The target is the S1 motif domain of small ribosomal subunit protein bS1 from Rickettsia typhi: GEFVDGTIFGRVKGGFTVDLSGVVAFLPGSQVDVRPIKDPTSIMNIKQPFKILSMDKKLGNIVVSRR

The starting binder is an antibody Fv: VH: EVQLVESGGGLVQPGGSLRLSCAASGFTFTIRYMNWVRQAPGKGLEWVGEIRTKINSYTTHYAESVKGRFTISRDDSKNSLYLQMNSLKTEDTAVYYCARKAYVFVRGLLRLGPFDPWGQGTTVTVSS VL: DIVMTQTPLSLSVTPGQPASISCKSSQSLLDSYGFTSLNWVLQKPGQSPQRLIYEVSNRFSGVPDRFSGSGSGTDFTLKISRVEAEDVGVYYCMQTRKGTTFGQGTKLEIK

Predicted starting complex, target first:
Amino acid sequence: GEFVDGTIFGRVKGGFTVDLSGVVAFLPGSQVDVRPIKDPTSIMNIKQPFKILSMDKKLGNIVVSRR
Amino acid sequence: EVQLVESGGGLVQPGGSLRLSCAASGFTFTIRYMNWVRQAPGKGLEWVGEIRTKINSYTTHYAESVKGRFTISRDDSKNSLYLQMNSLKTEDTAVYYCARKAYVFVRGLLRLGPFDPWGQGTTVTVSS
Amino acid sequence: DIVMTQTPLSLSVTPGQPASISCKSSQSLLDSYGFTSLNWVLQKPGQSPQRLIYEVSNRFSGVPDRFSGSGSGTDFTLKISRVEAEDVGVYYCMQTRKGTTFGQGTKLEIK
């Protein structure tokens, strides 16, 4: 539920990869904005805040939101 | 454009040493696991080793065939990956590829996958 | 180490006909979370290897749908439904469950 700074660095099917100061997180496409983004490059490689939606220590998965 | 460009290959005698470099561009190098893969003339692909990232303490892993002779390192400030090869044998003759570990999405989870991209390779010949 | 064994090692196919490549692993590639880290890689003549399929059956972006992967546990198959001239090359299966190992490769040629 916390906000952390991160940078979107890549795309995968279903969303984006985010660098949280060396830890890799997943940003689902539905969590990018309340509205669809036409040009995803406009939000890439820019340091910005993300909300942590879930952290799974067993699988090592972090899911974030930009909404 | 994502690119990996290897350099430093050449001809070397058995017992010699050689250092390969891989210059990375077009992506955030510092957070990606990097690998070396080789291919002997007319033969298949053989994984050589990996190096992980700063948050993983730059941990390395090697194929048994090169343990103790090869060392993988990286310089995140230069976006560069290295392979130090010592005590070279004729069996080490190969094209050496730099390869980036891919992220893939599987059943709702982000996972490490195979390699994407691969560099064009640099040729090492170990011969008398 | 997990040994990957491909059959056949060489395959000559008439254009438009199907092709099938088998890959067997010495240990199960299914992990405790239900993921199977079996991948396929293609090396076209004179080129570097390139990604093809991940997690048994998932095509990377840009890979034609005539390529399909299947299998589970230790037995896996890559199929090409209708072989085209640009499909020539060497196909490798590749496991990433414990370290990384490749099969021997299967050379696909057009006859």

The site spans strand residues, including F9, V12, T17, D19, V24, F26 and N61, and loop residues such as K13, G22, K58 and L59. Target residues have no prefix, H: and L: mark the antibody's heavy and light chains, and numbering is sequential along each chain. All structures and binding changes are computed, not measured. Each variant is compared with its parent, the best design so far.

## Variant 1

What does H:R32F do in CDR-H1?

It is predicted to be neutral, so the parent stays. The ring rests on F9, which arginine only grazes, and H:Y103 also reaches F9. However, H:I55 loses G22 and V23, which may offset these additions.

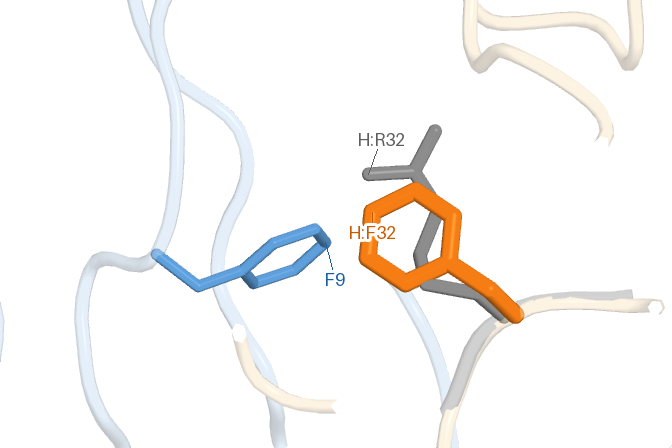
H:R32F beside F9, with the old side chain gray, the new one orange and target residues blue. Only one of the repeated predictions is pictured each time, with dashes for its possible hydrogen bonds; some don't hold up in repeat predictions, and the text doesn't count them.

## Variant 2

How do H:I31M in CDR-H1 and H:N56K in CDR-H2 fare together?

They give a large predicted gain, and both carry forward. Methionine keeps isoleucine's contacts with F9 and D19 and extends to G22 and V24. H:T28 and H:Y103 also meet F9, while H:F105 leaves K13. Neither residue at H:56 steadily touches the target, so the longer, flexible methionine is the likelier cause, though neither swap is tested alone.

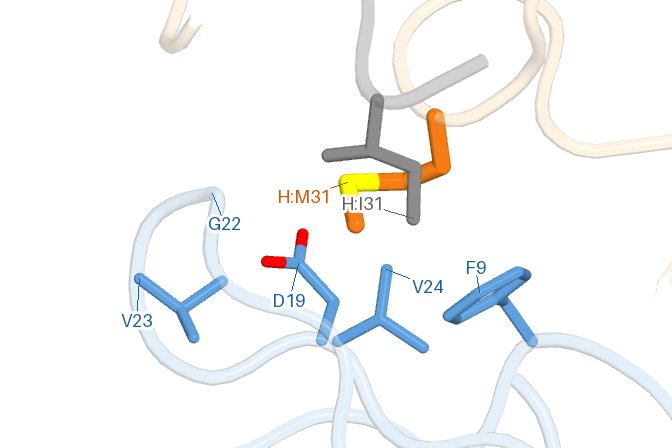
H:I31M with F9, D19, G22, V23 and V24.

## Variant 3

What follows from H:F105L in CDR-H3?

The swap is computed to be favorable and joins the parent. Both side chains lie against F26, so the contacts do not explain the difference.

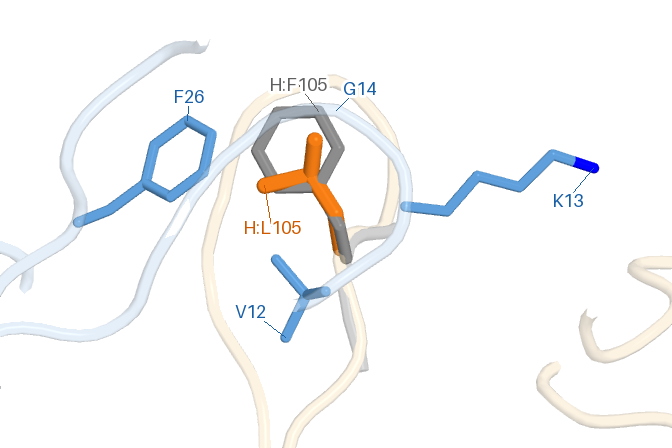
H:F105L with V12, K13, G14 and F26.

## Variant 4

What if the CDR-H3 swaps H:Y103N and H:L110V accompany L:Y54Q in the framework?

The predicted loss is large, and the complex cannot be modelled reliably. In the parent, H:Y103 covers F9, T17 and V24, H:L110 sits against V12, T17 and F26, and L:Y54 only brushes K13. Shrinking both heavy-chain residues plausibly removes much of the packing across the strands.

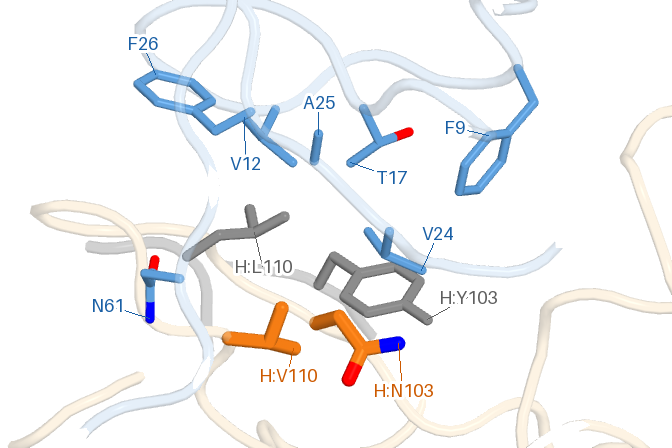
H:L110V and H:Y103N laid onto the parent's pose, near F9, V12, T17, V24 and F26.

## Variant 5

How does H:L109K in CDR-H3 combine with L:Y33N in CDR-L1?

The pair is predicted to be strongly deleterious. The parent's leucine contacts N61, and its tyrosine lies along K58 and L59. Losing the ring or adding positive charge near K58 could be responsible, but the variant has no dependable placement to inspect.

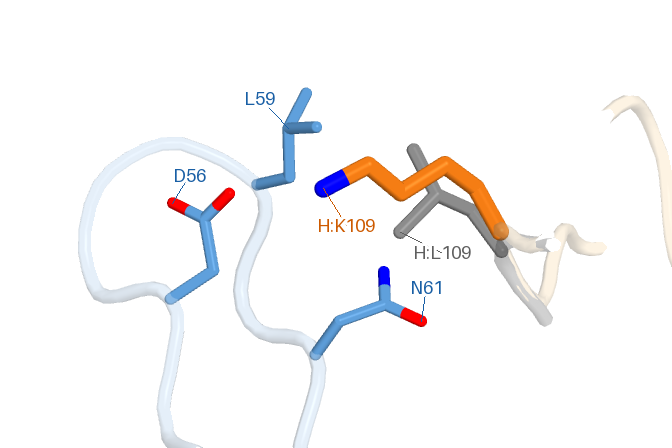
H:L109K superimposed on the parent's pose, with D56, L59 and N61.

## Variant 6

What does H:Y103N do alone?

It is computed to be highly unfavorable, leaving the binding arrangement uncertain. A short polar amide probably cannot span F9, T17 and V24 as the aromatic ring does. This swap could account for variant 4 by itself, though that does not show the other two to be harmless.

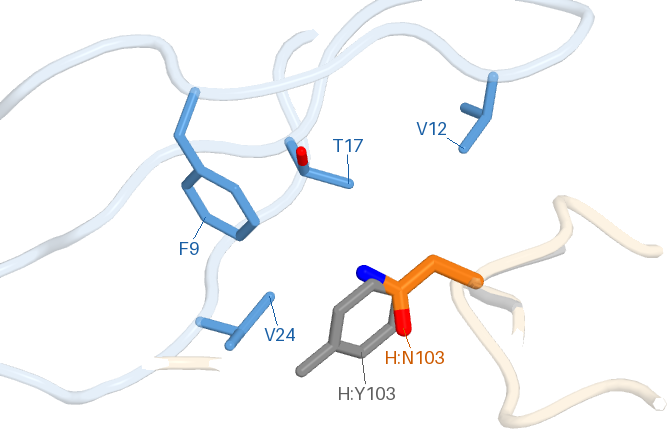
H:Y103N laid onto the parent's pose, with F9, V12, T17 and V24.

## Variant 7

What happens with H:L105W and L:Y33R?

A large loss is predicted, with no trustworthy model of the complex. Tryptophan may be too bulky for leucine's place beside F26, and arginine may be repelled by K58, which the tyrosine touches. Their effects cannot be separated.

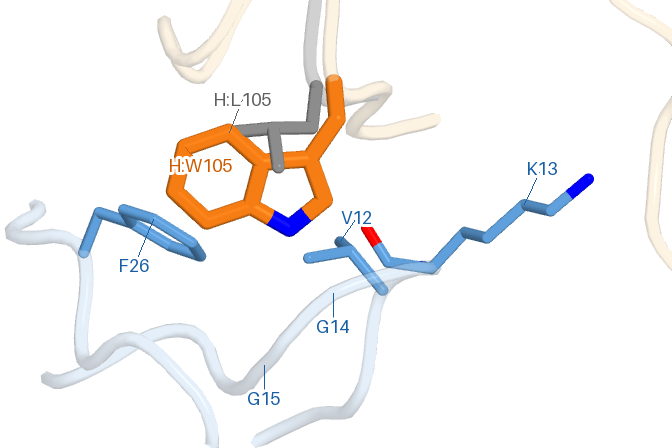
H:L105W overlaid on the parent's pose, near V12, K13, G14 and F26.

## Variant 8

Where do H:R32K, H:I55Q in CDR-H2 and L:F35I in CDR-L1 leave the design?

Together they are computed to be unfavorable. Lysine engages F9 more than arginine does, and glutamine retains isoleucine's contacts with G22 and V23, while the faint contact between L:35 and L59 disappears. That, or setting a polar amide against nonpolar V23, may be the cost.

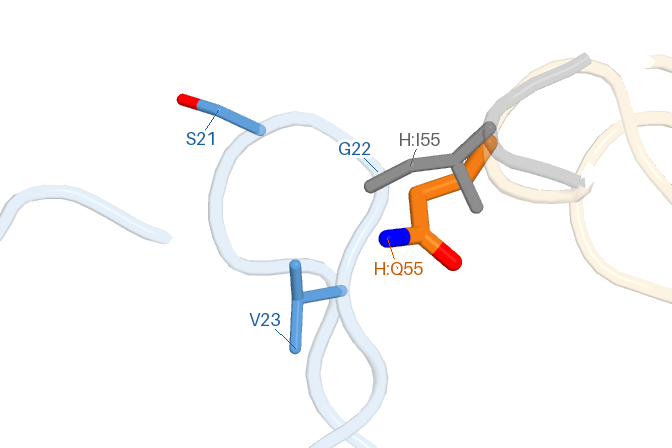
H:I55Q with S21, G22 and V23.

## Variant 9

What comes of combining H:T28R in CDR-H1 with H:Y103N and L:Y33I?

The result is a large predicted loss and an unresolved binding mode. The swaps replace a threonine touching F9 and the tyrosines over the strands and the K58–L59 loop. Since H:Y103N is so costly alone, little can be learned about its companions.

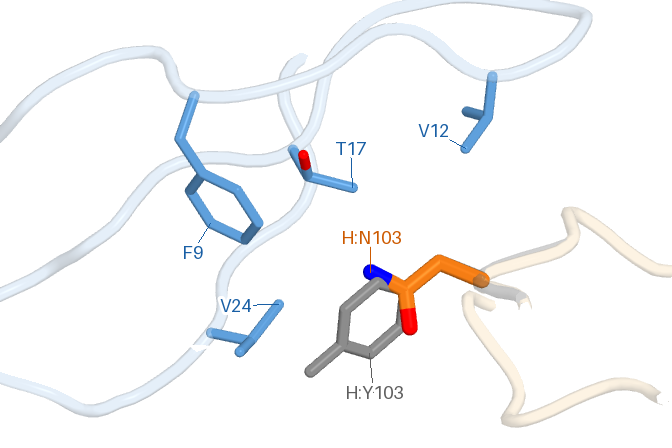
H:Y103N placed on the parent's pose, among F9, V12, T17 and V24.

## Variant 10

How does H:R32F fare alongside H:A102E and H:L105Q in CDR-H3?

This set is predicted to be beneficial and becomes the parent. Glutamine stays against F26, as leucine does, while its amide adds a hydrogen bond to the K13 backbone. H:F32 settles on F9, and L:Y33 gains a hydrogen bond to the K58 backbone. H:102 has no steady contact before or after. H:R32F alone was predicted neutral in the starting design, which makes glutamine a plausible but unproven contributor.

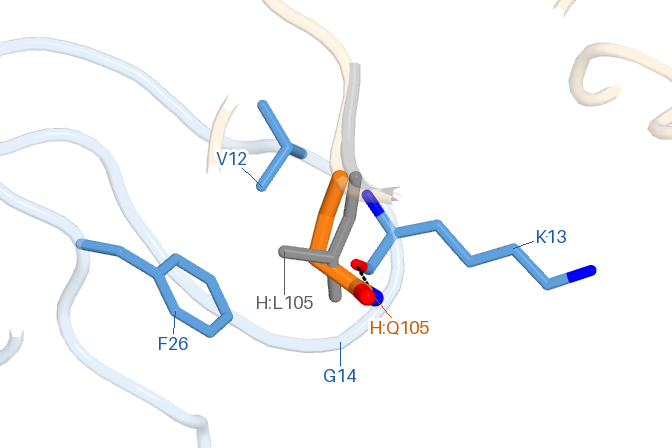
H:L105Q with V12, K13, G14 and F26.

## Variant 11

What is the effect of H:L110Y?

It is computed to be strongly unfavorable, and the antibody cannot be placed with confidence. Leucine nestles against V12, T17 and F26 while its backbone hydrogen-bonds to N61. Tyrosine's long, rigid, polar-tipped side chain probably fits that space poorly.

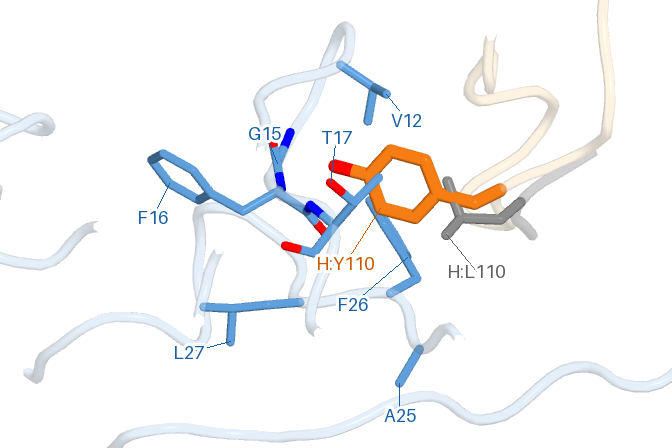
H:L110Y laid onto the parent's pose, near V12, T17, A25 and F26.

## Variant 12

What do H:M31V, H:Q105F and H:L109R do together?

They bring a large predicted loss. Valine keeps F9 and D19 but trades G22 for V24. Phenylalanine touches V12 and F26 but cannot hydrogen-bond to K13, and the bond from L:Y33 to K58 also vanishes. Arginine keeps N61 and adds L59 and a salt bridge to D56. The missing backbone bonds and shorter reach at H:31 may outweigh that bridge, as surface charge pairs often contribute little.

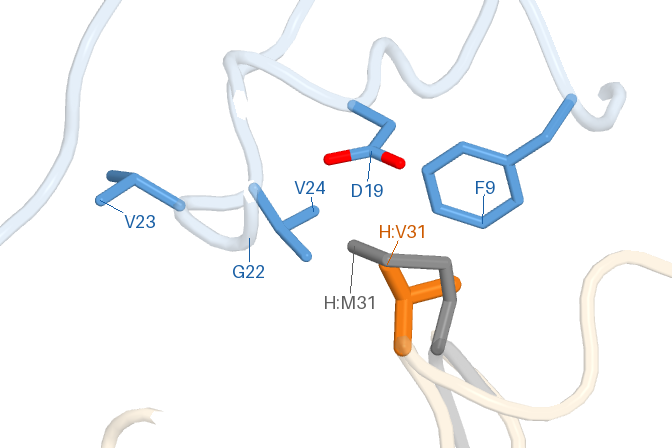
H:M31V with F9, D19, G22, V23 and V24.

## Variant 13

How does H:L110H compare with the parent?

It is predicted to be highly deleterious. Histidine preserves the F26 contact and the backbone bond to N61, touches V24, A25 and N61, and adds hydrogen bonds to N61 and the V24 backbone. Yet it abandons V12 and T17, and H:T28 loses F9. The new bonds apparently cannot repay the loss of leucine's nonpolar fit.

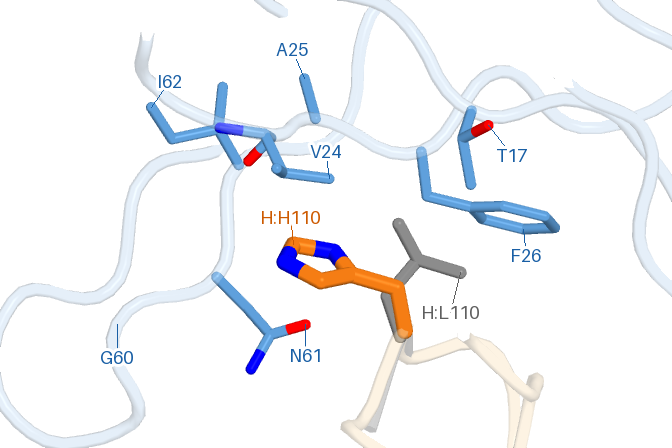
H:L110H with T17, V24, A25, F26 and N61.

## Variant 14

What changes with H:F32H?

The swap is predicted to be neutral and is not kept. Histidine only skims F9, where phenylalanine makes fuller contact. As in variant 1, close packing from this position seems to matter little.

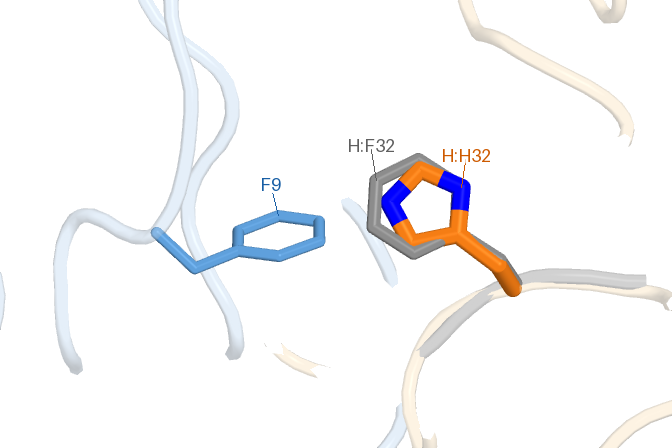
H:F32H beside F9.

## Variant 15

What if H:T28D joins H:Y103L and H:V104K in CDR-H3?

The combination is computed to be very unfavorable, with no reliable bound structure. It removes the ring over F9, T17 and V24, and puts charges where threonine meets F9 and valine grazes V12. Any of these might disturb this largely nonpolar patch.

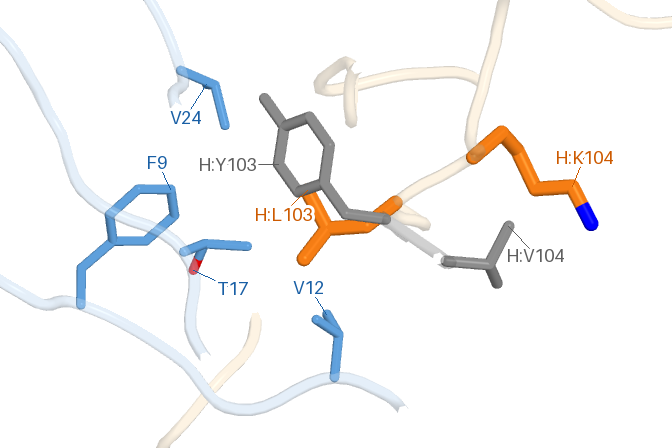
H:Y103L and H:V104K with F9, V12, T17 and V24.

## Variant 16

How does the design respond to H:L109N?

Predicted binding is about unchanged, and leucine stays. Asparagine maintains the contact with N61 and adds a hydrogen bond to it, perhaps just repaying the cost of shedding water.

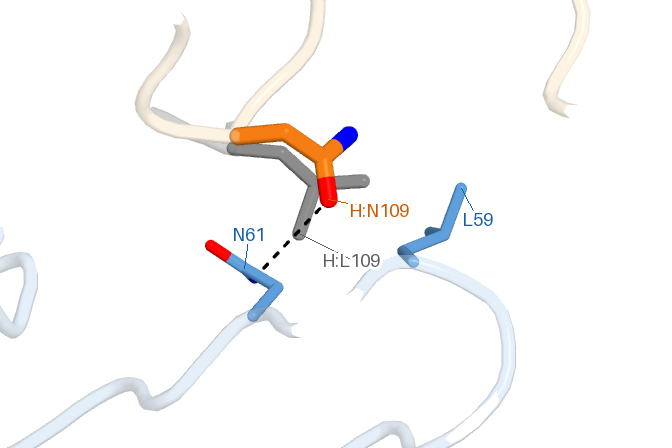
H:L109N with L59 and N61.

## Variant 17

What results from H:Y103P?

It gives a predicted loss. Proline keeps T17 and picks up V12, but gives up F9 and V24. Its compact ring probably covers too little of the strands, and it may also constrain the loop.

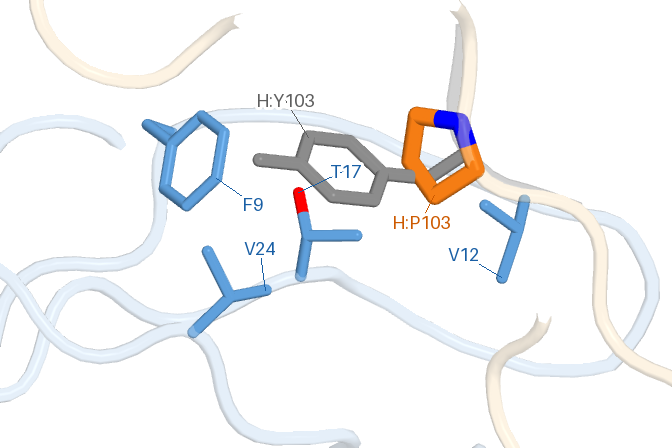
H:Y103P with F9, V12, T17 and V24.

## Variant 18

What does L:Y33F do?

It is computed to be neutral, so tyrosine remains. Removing the hydroxyl ends the hydrogen bond to the K58 backbone, but the ring still lies along K58 and L59. The bond therefore appears dispensable.

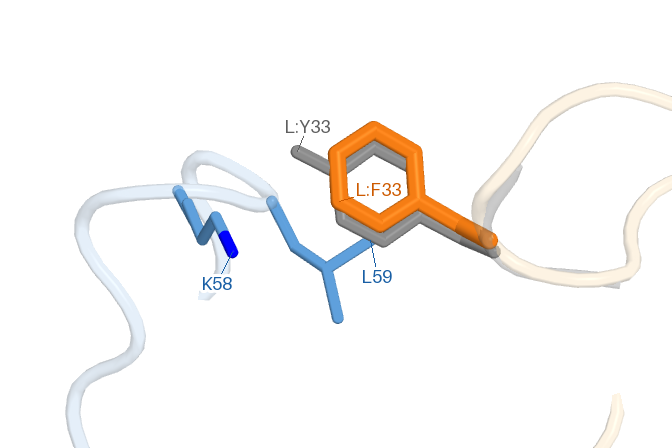
L:Y33F with K58 and L59.

## What the target favors

The best design is variant 10, a large predicted gain over the start, carrying H:I31M, H:R32F, H:N56K, H:A102E and H:F105Q: VH: EVQLVESGGGLVQPGGSLRLSCAASGFTFTMFYMNWVRQAPGKGLEWVGEIRTKIKSYTTHYAESVKGRFTISRDDSKNSLYLQMNSLKTEDTAVYYCARKEYVQVRGLLRLGPFDPWGQGTTVTVSS VL: DIVMTQTPLSLSVTPGQPASISCKSSQSLLDSYGFTSLNWVLQKPGQSPQRLIYEVSNRFSGVPDRFSGSGSGTDFTLKISRVEAEDVGVYYCMQTRKGTTFGQGTKLEIK

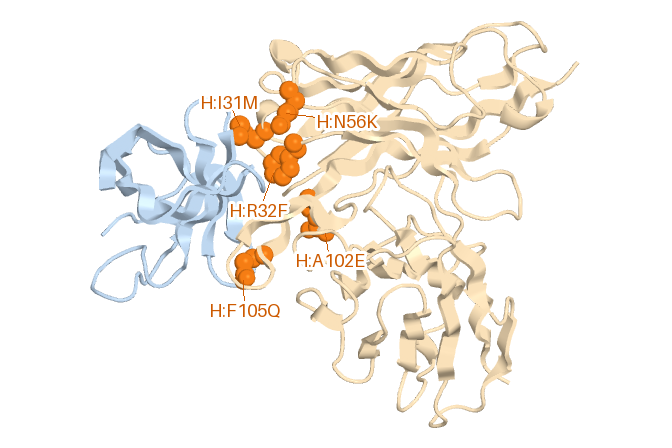
The final complex, with the target pale blue, the binder pale orange and side chains that differ from the start as orange spheres.

The predictions favor close, mostly nonpolar coverage of the strands by CDR-H3. Single swaps support tyrosine at H:103, spanning F9, T17 and V24, and leucine at H:110, against V12, T17 and F26. Beside F26, H:105 does better with leucine than phenylalanine, and the best design uses a glutamine that also reaches the K13 backbone.

On less direct evidence, the predictions favor methionine at H:31 near F9 and G22, isoleucine at H:55 against V23, and an aromatic ring at L:33 along K58 and L59. H:32 tolerates several side chains, and H:109 accepts leucine or asparagine.

The changes to avoid are smaller residues at H:103 and polar rings at H:110. Positive charge at H:109 or L:33 is also suspect, though it appears only alongside other swaps. Extra hydrogen bonds or salt bridges do not ensure better predicted binding, so preserving the fit across the strands comes first.